# A nanobody interface on the regulatory protein MarR

Target, MarR from Leptonema illini (possibly a single domain): MSRSDHPVFVHFLLRLQEEADRFVKERLDRIGLDIGRTHLEILLYLARKGESAMQPLARAIHRDKSTLTALVQRLEREQLIERGESEDRRIRPIRLTPKAQKLRPALLRILPDLHRHLSRSLSRQERETLRRLLRGIFLSVVDAERSPNIIYEKPGRDAP

Starting binder, a 125-residue nanobody: QVQLVETGGGLVQAGGSLRLSCAASGRGFYLLSIAWFRQAPGTEREFVALIDRRGITNYADSVKGRFVISRDNDKNMAYLQMNSLKSEDTAIYYCGARDDFGGEPPRDPEDYQYWGQGTQVTVSS

Backbone model:
Amino acid sequence: MSRSDHPVFVHFLLRLQEEADRFVKERLDRIGLDIGRTHLEILLYLARKGESAMQPLARAIHRDKSTLTALVQRLEREQLIERGESEDRRIRPIRLTPKAQKLRPALLRILPDLHRHLSRSLSRQERETLRRLLRGIFLSVVDAERSPNIIYEKPGRDAP
Amino acid sequence: QVQLVETGGGLVQAGGSLRLSCAASGRGFYLLSIAWFRQAPGTEREFVALIDRRGITNYADSVKGRFVISRDNDKNMAYLQMNSLKSEDTAIYYCGARDDFGGEPPRDPEDYQYWGQGTQVTVSS
Repeated sequence: MSRSDHPVFVHFLLRLQEEADRFVKERLDRIGLDIGRTHLEILLYLARKGESAMQPLARAIHRDKSTLTALVQRLEREQLIERGESEDRRIRPIRLTPKAQKLRPALLRILPDLHRHLSRSLSRQERETLRRLLRGIFLSVVDAERSPNIIYEKPGRDAP
Repeated sequence: QVQLVETGGGLVQAGGSLRLSCAASGRGFYLLSIAWFRQAPGTEREFVALIDRRGITNYADSVKGRFVISRDNDKNMAYLQMNSLKSEDTAIYYCGARDDFGGEPPRDPEDYQYWGQGTQVTVSS
């Protein structure tokens, strides 16, 4: 890498991550929720999945056990998630509460709004170029093992 | 980039079954949401089914209970199993893909970055 390739884009990347977190936090505050972006990720995952045990959830959001426990406890205190029924009381799945279900439309708009906010000055061609470049960087530096993948069961498990 | 090729179309009698395949080449199949769309003459592309990179599926109401979408990341393949076919299922079926970074995958064809050439499905009564 030549000296003309000063690491300015890394600075922008880190600052833009901070802006994304601030934007999401601000939007959650507007709807009366004192939670952060990772809590939002949990809520959106449960909204699509229906319910989840702790281990699949930890894999889905890439957090260690203690961090996930704190995130879940916060969501329970905010009455956004609840424990479901299970034959083993120690392994009860979690799911969205009726309160969180009512908030789904507002929650679902936050990430599209963030995308629009970050990309508002870019043309369609510029957005596509950026996507391709970021995809290339991601594929070169992030192993498939560290990329979030939900282990999908064989066909016929879900609807239809 | 990513290139998609559909196979498995053909002529089938009503009540029959077909399995469509979508083969991907290029890097990063595991990052993609895959969706099937269909288009009958004189209509717009209509959403049929999607599977996101996490394996969560979604279906158009008209195909629920009859169609099953699946994927095999090791082979860079996605599939659409079509059962109990009806004459109104006659269309060109397209495999579309987009990078998936969470959230609800879209059902609008304009939100997909990669497309195959399509495969004709004809259901005779």

The site was largely helical and rich in arginine. On one side, the binder's CDR1 loop lay against target F138 and L139, near target R131 and R135. On the other, CDR2 met target R48, and CDR3 reached both areas. Residues are numbered sequentially along each chain, without an antibody numbering scheme.

Every structure and outcome here was computed, and no affinity was measured. Each mutant carried one substitution in the binder and was compared with the incumbent, the best design up to that point.

## The helix bearing target R135 and L139

The CDR1 substitution L31→A caused a large predicted loss and was discarded. Leucine had packed against target F138 and L139, whereas the mutant could not be placed on the target with confidence. Alanine's methyl group was probably too short to cover this hydrophobic patch.

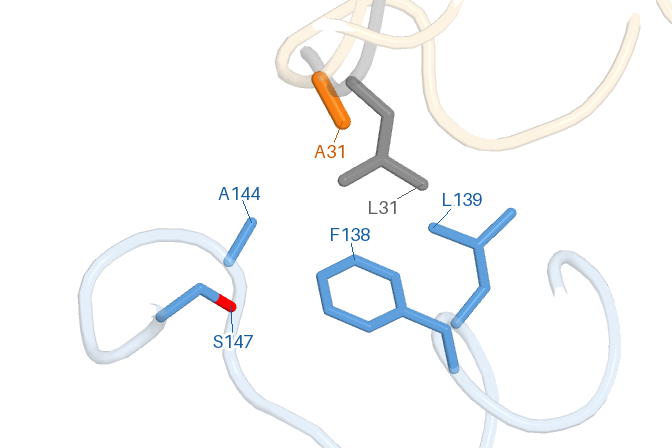
L31→A near target F138, L139, A144 and S147, with the old side chain gray, the new one orange and target residues blue. Throughout, dashed lines are the polar contacts of just the one model drawn; the text goes by what most predictions agree on, which may be fewer bonds.

With D99→K in CDR3, the binder was far less likely to bind, by the model, and the incumbent stood. Aspartate had formed salt bridges with target R131 and R135. The mutant had no reliable pose, plausibly because lysine brought a positive charge to arginines that had been paired with a negative one.

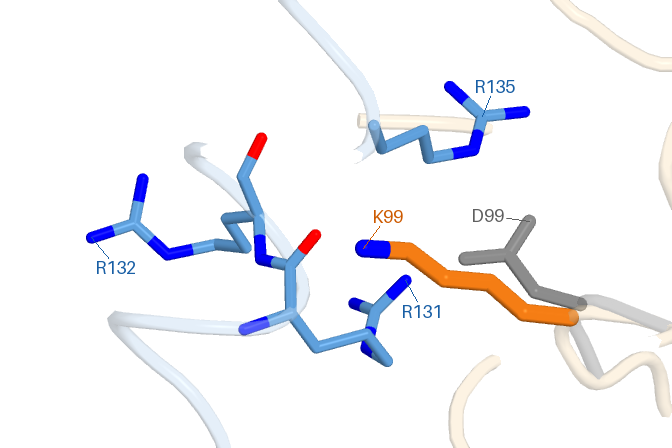
D99→K, laid onto the incumbent's pose, near target R131, R132 and R135.

## The surface around target Y45 and L44

R54→F in CDR2 raised predicted affinity, and this mutant became the incumbent. Arginine had only grazed target Y45 and A60, but phenylalanine packed against both. An uncharged ring probably suited these neighbours better than another cation on a basic surface. The pose also shifted, bringing binder I56 against target K49 and taking binder Y30 off target L139.

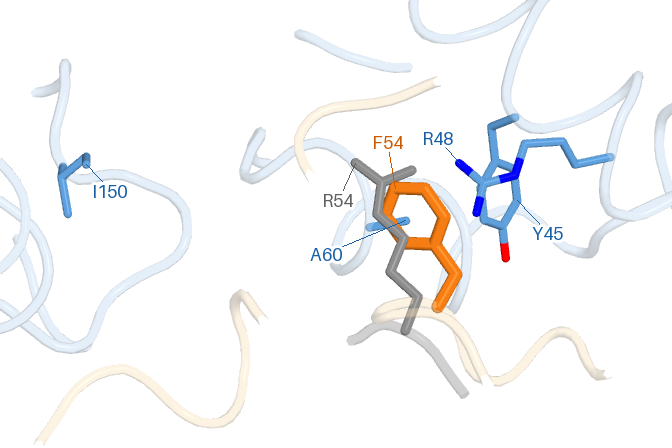
R54→F near target Y45, R48, A60 and I150.

G102→L in CDR3 brought a predicted gain and was carried forward. Glycine had made only marginal contact with target R48, while leucine reached target E41 and L44. The added nonpolar surface may explain the gain, although the pose moved too, and the backbone of binder F101 acquired a hydrogen bond to target R48.

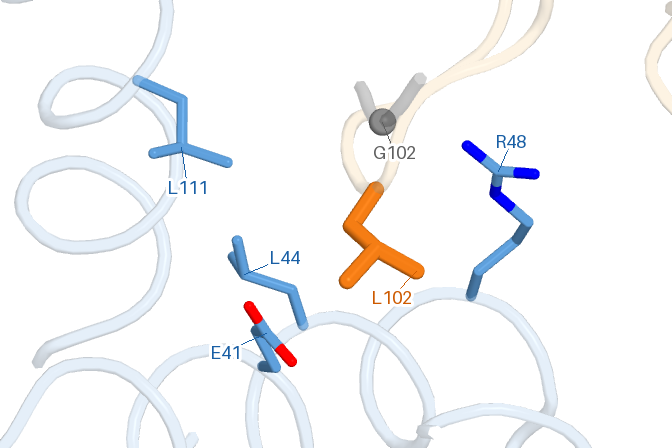
G102→L near target E41, L44, R48 and L111.

## The loops facing target R135 and R48

R27→Q in CDR1 left predicted affinity about level and was not kept. Arginine had packed on target L139 and hydrogen-bonded to its backbone. In a shifted pose, glutamine gave up these contacts but retained the hydrogen bond from its own backbone to target R135. The arginine side chain therefore appeared dispensable.

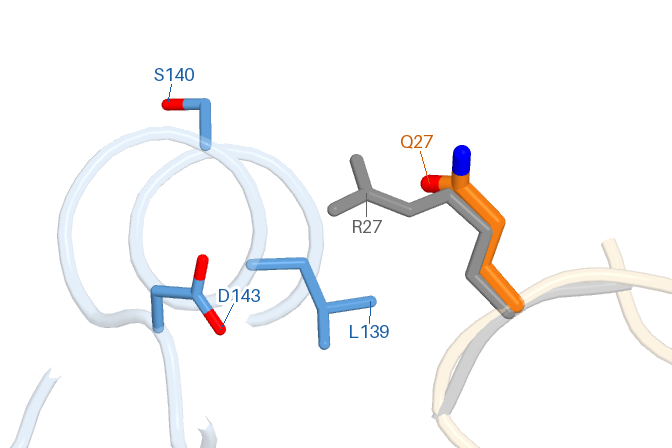
R27→Q near target L139, S140 and D143.

The mutant F29→P, also in CDR1, was inferior by the score and was dropped. Both residues merely brushed target R135, and binder E110 even gained a salt bridge with target R124, so the contacts did not explain the loss. Proline restricts the backbone and lacks an amide hydrogen, which may have disturbed the loop.

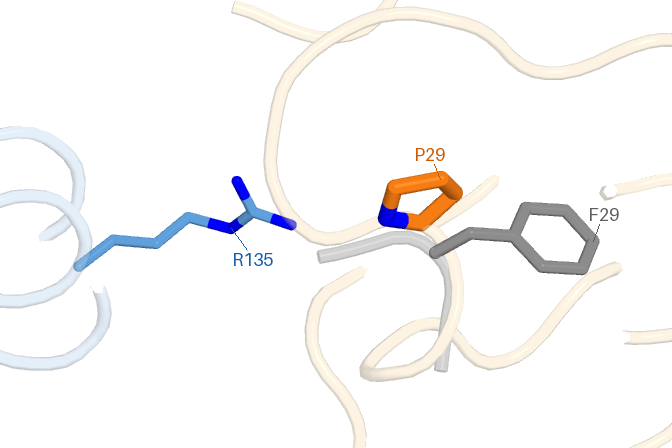
F29→P near target R135.

G103→Y in CDR3 made no appreciable difference to the score, so glycine stayed. Tyrosine preserved the backbone hydrogen bond to target R48 and added packing on target P112, while the backbone of binder L102 also bonded to target R48. There was evidently room for a ring, but extra contacts did not guarantee a predicted gain.

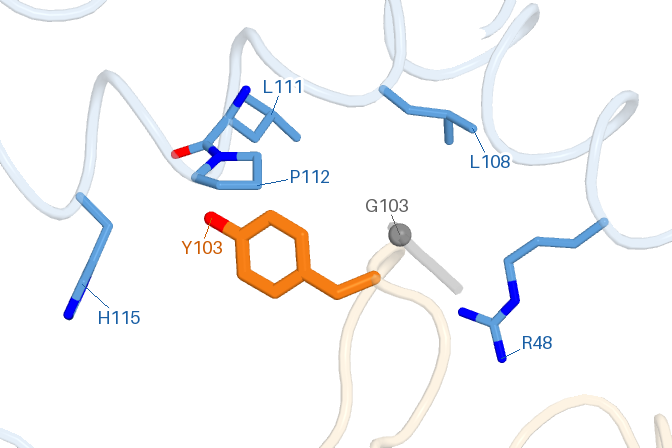
G103→Y near target R48, L108, L111, P112 and H115.

I56→V in CDR2 was superior by the score and replaced the incumbent. Valine packed on target R48 and K49, just as isoleucine had. The new contact was next door, a hydrogen bond between the backbone of binder F54 and target K49. Removing a methylene group may have let the loop settle more closely.

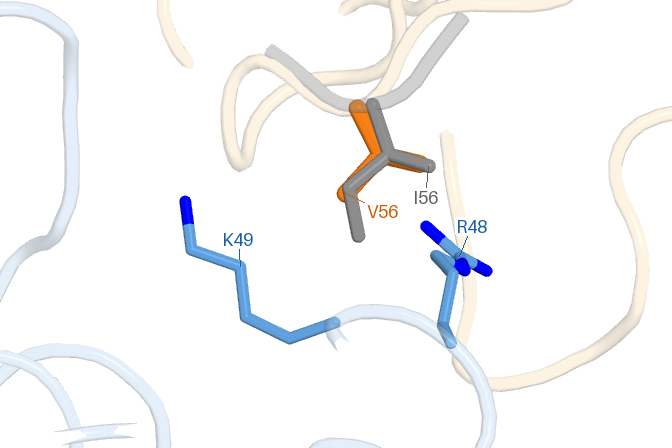
I56→V near target R48 and K49.

On substituting G28→I in CDR1, predicted affinity fell steeply, and the mutant was rejected. Glycine's backbone had hydrogen-bonded to target R135, whereas isoleucine packed on target L139 instead. Binder R27 lost its own backbone bond to target R135, and binder R27 and L31 both stopped packing on target L139. The new side chain seemed to displace its neighbours from the helix.

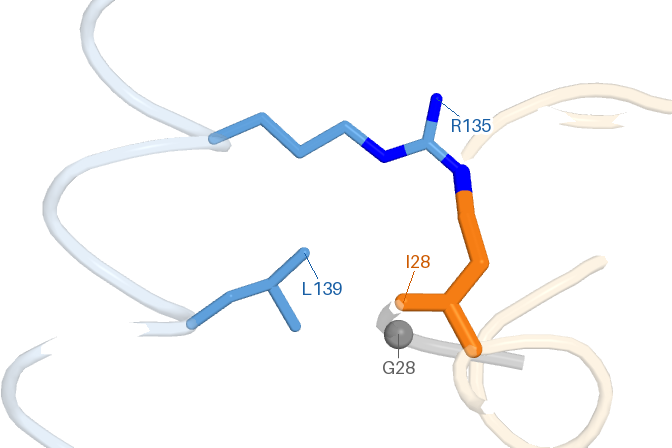
G28→I near target R135 and L139.

D52→Q in CDR2 produced a predicted loss and was set aside. Aspartate had packed against target R48 and formed a salt bridge with it, but glutamine offered only a neutral hydrogen bond. The backbone bond from binder G103 to that arginine disappeared as well. A short, charged side chain probably held the arginine better between the loops.

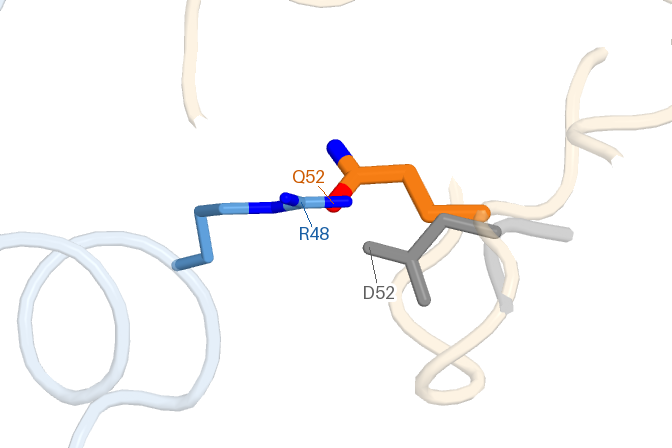
D52→Q near target R48.

## Aromatic and charged positions across the interface

F54→Q made the binder less likely to bind, by the model, so phenylalanine remained. In the incumbent, the ring packed on target Y45 and R48, and the backbone bonded to target K49. Of these, glutamine retained only Y45. The shifted pose put it against target I151, and binder L102 against target L111, but these contacts apparently could not make up for the ring.

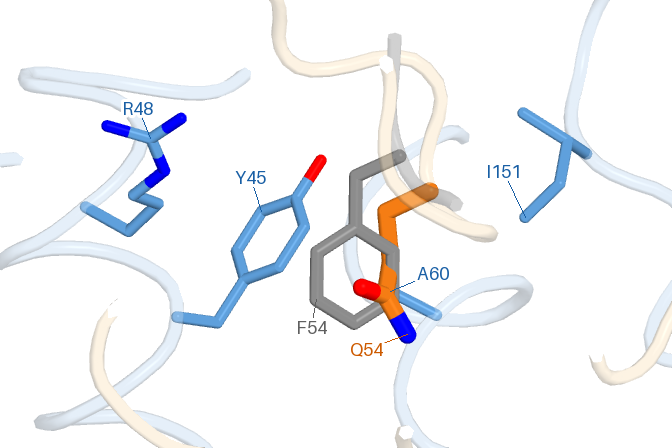
F54→Q near target Y45, R48, A60 and I151.

E110→D in CDR3 was neutral by the score and was not adopted. Glutamate had scarcely reached target R124, and the shorter aspartate made no stable contact, as suited a peripheral position. Binder R27 lost its bond to the backbone of target L139, and binder V56 its packing on target R48, without evident cost.

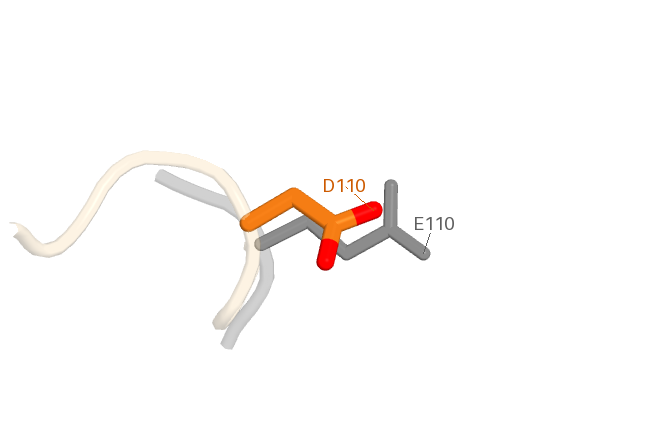
E110→D, with no target residue close enough to be drawn.

The mutant G28→D was far inferior by the score and was discarded. Aspartate formed a salt bridge with target R135 and packed on target R135 and L139. However, the pose shifted, glycine's backbone bond to target R135 was lost, and binder R27 lost its contacts with both residues. Since isoleucine had also fared badly, this position probably needed glycine's small size or backbone freedom, which even a complementary charge could not replace.

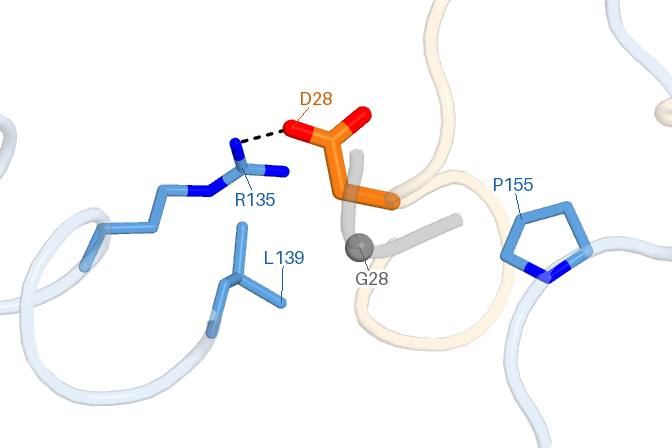
G28→D near target R135, L139 and P155.

Predicted affinity held steady with Y114→E in CDR3, and the incumbent was retained. Tyrosine had hydrogen-bonded to target R131, whereas glutamate hardly met it, and binder D99 ceased packing on target R135. The tyrosine bond seemed expendable, and placing an acid near an arginine did not itself create a salt bridge.

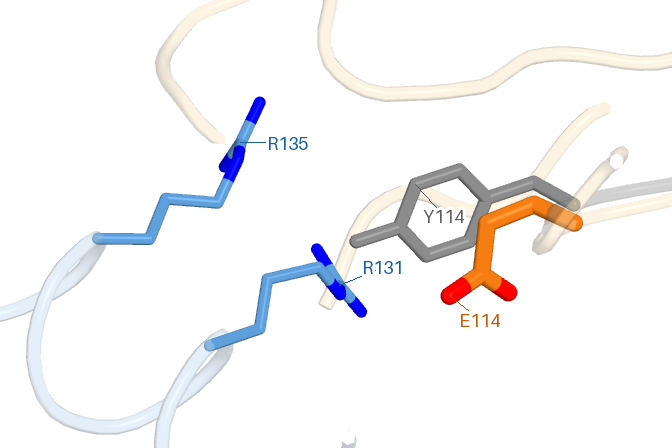
Y114→E near target R131 and R135.

F54→N lowered predicted affinity and was not carried forward. Asparagine kept both the packing on target Y45 and the backbone bond to target K49, but it no longer packed on target R48. Arginine, glutamine and asparagine had each ranked below phenylalanine here, suggesting that a broad nonpolar face mattered more than simply touching target Y45.

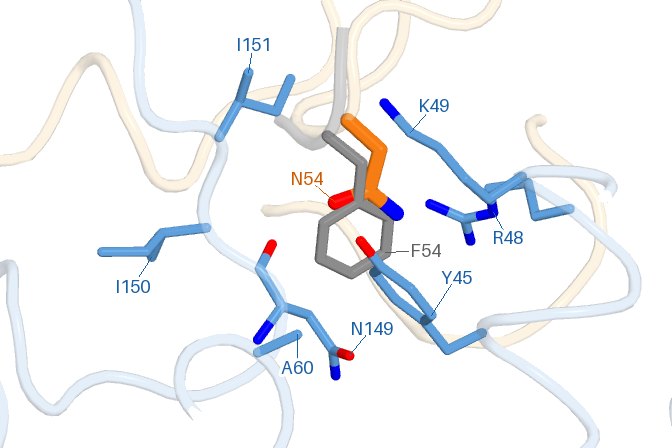
F54→N near target Y45, R48, K49, A60, N149, I150 and I151.

## The surroundings of target R48 and A60

F101→Y in CDR3 scored on a par with the incumbent, which stayed in place. Both residues bonded to target R48 through the backbone, so the added hydroxyl had little apparent role. Binder V56 again lost its packing on that arginine without a predicted penalty.

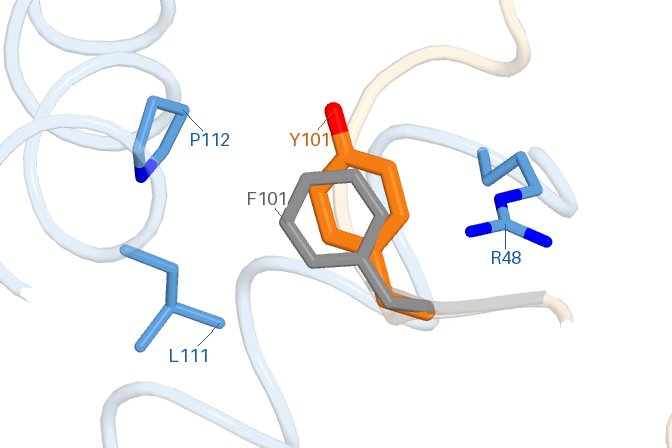
F101→Y near target R48, L111 and P112.

For D100→Y in CDR3, the model showed neither gain nor loss, and aspartate was kept. Its salt bridge with target R48 gave way to a glancing contact. That arginine also lost the packing of binder F54 and the backbone bonds of binder F101 and G103, but gained hydrogen bonds from binder N58 and the backbone of binder V56. These new partners may have compensated.

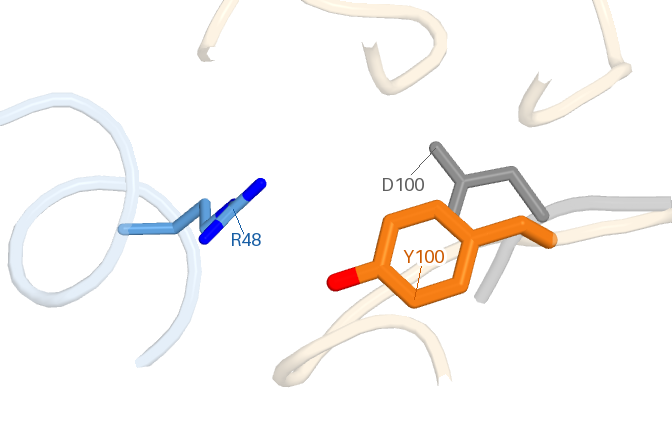
D100→Y near target R48.

R53→M in CDR2 left the score essentially unchanged and was not retained. Arginine had lightly touched target Y152, and methionine did the same to target I151. With so little contact, the charge at this position seemed to matter little.

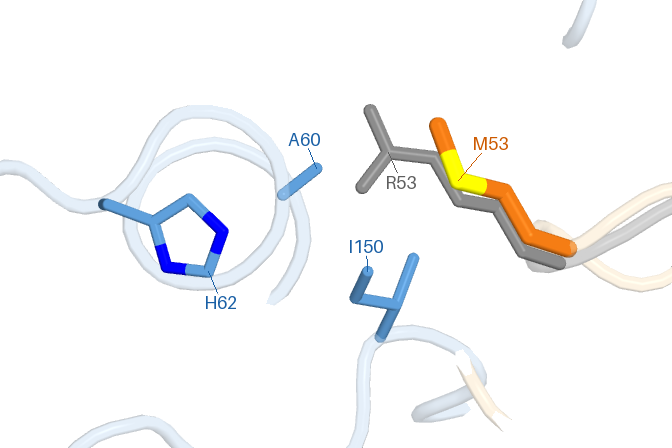
R53→M near target A60, H62 and I150.

## What the target wants from a binder

The best design carried R54→F, G102→L and I56→V. It was far superior to the starting nanobody by the score, although its predicted interface was only moderately confident.

Final sequence: QVQLVETGGGLVQAGGSLRLSCAASGRGFYLLSIAWFRQAPGTEREFVALIDRFGVTNYADSVKGRFVISRDNDKNMAYLQMNSLKSEDTAIYYCGARDDFLGEPPRDPEDYQYWGQGTQVTVSS

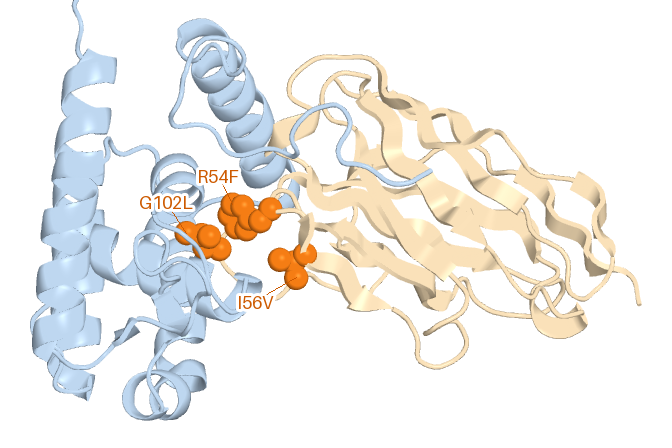
The whole final complex, with the target pale blue, the binder pale orange and the side chains that differ from the start as orange spheres.

The predictions favored a binder that engaged both sides of the site. Along the helix bearing target R135, they favored an acid at binder position 99 for target R131 and R135, a substantial hydrophobic side chain at 31 for target F138 and L139, and glycine at 28 for a close backbone approach. Around target R48, they favored aspartate at binder position 52, an aromatic ring at 54 against target Y45, a compact valine at 56, and leucine at 102 against target E41 and L44. Binder positions 27, 53, 100, 101, 103, 110 and 114 each tolerated the one substitution tried.

The changes to avoid, by the model, were a side chain at binder position 28, proline at 29, truncation at 31, loss of the acid at 52, polar residues at 54 and a positive charge at 99. On this basic surface, the predictions favored keeping well-placed acids and adding nonpolar packing where it left the loops seated against the target.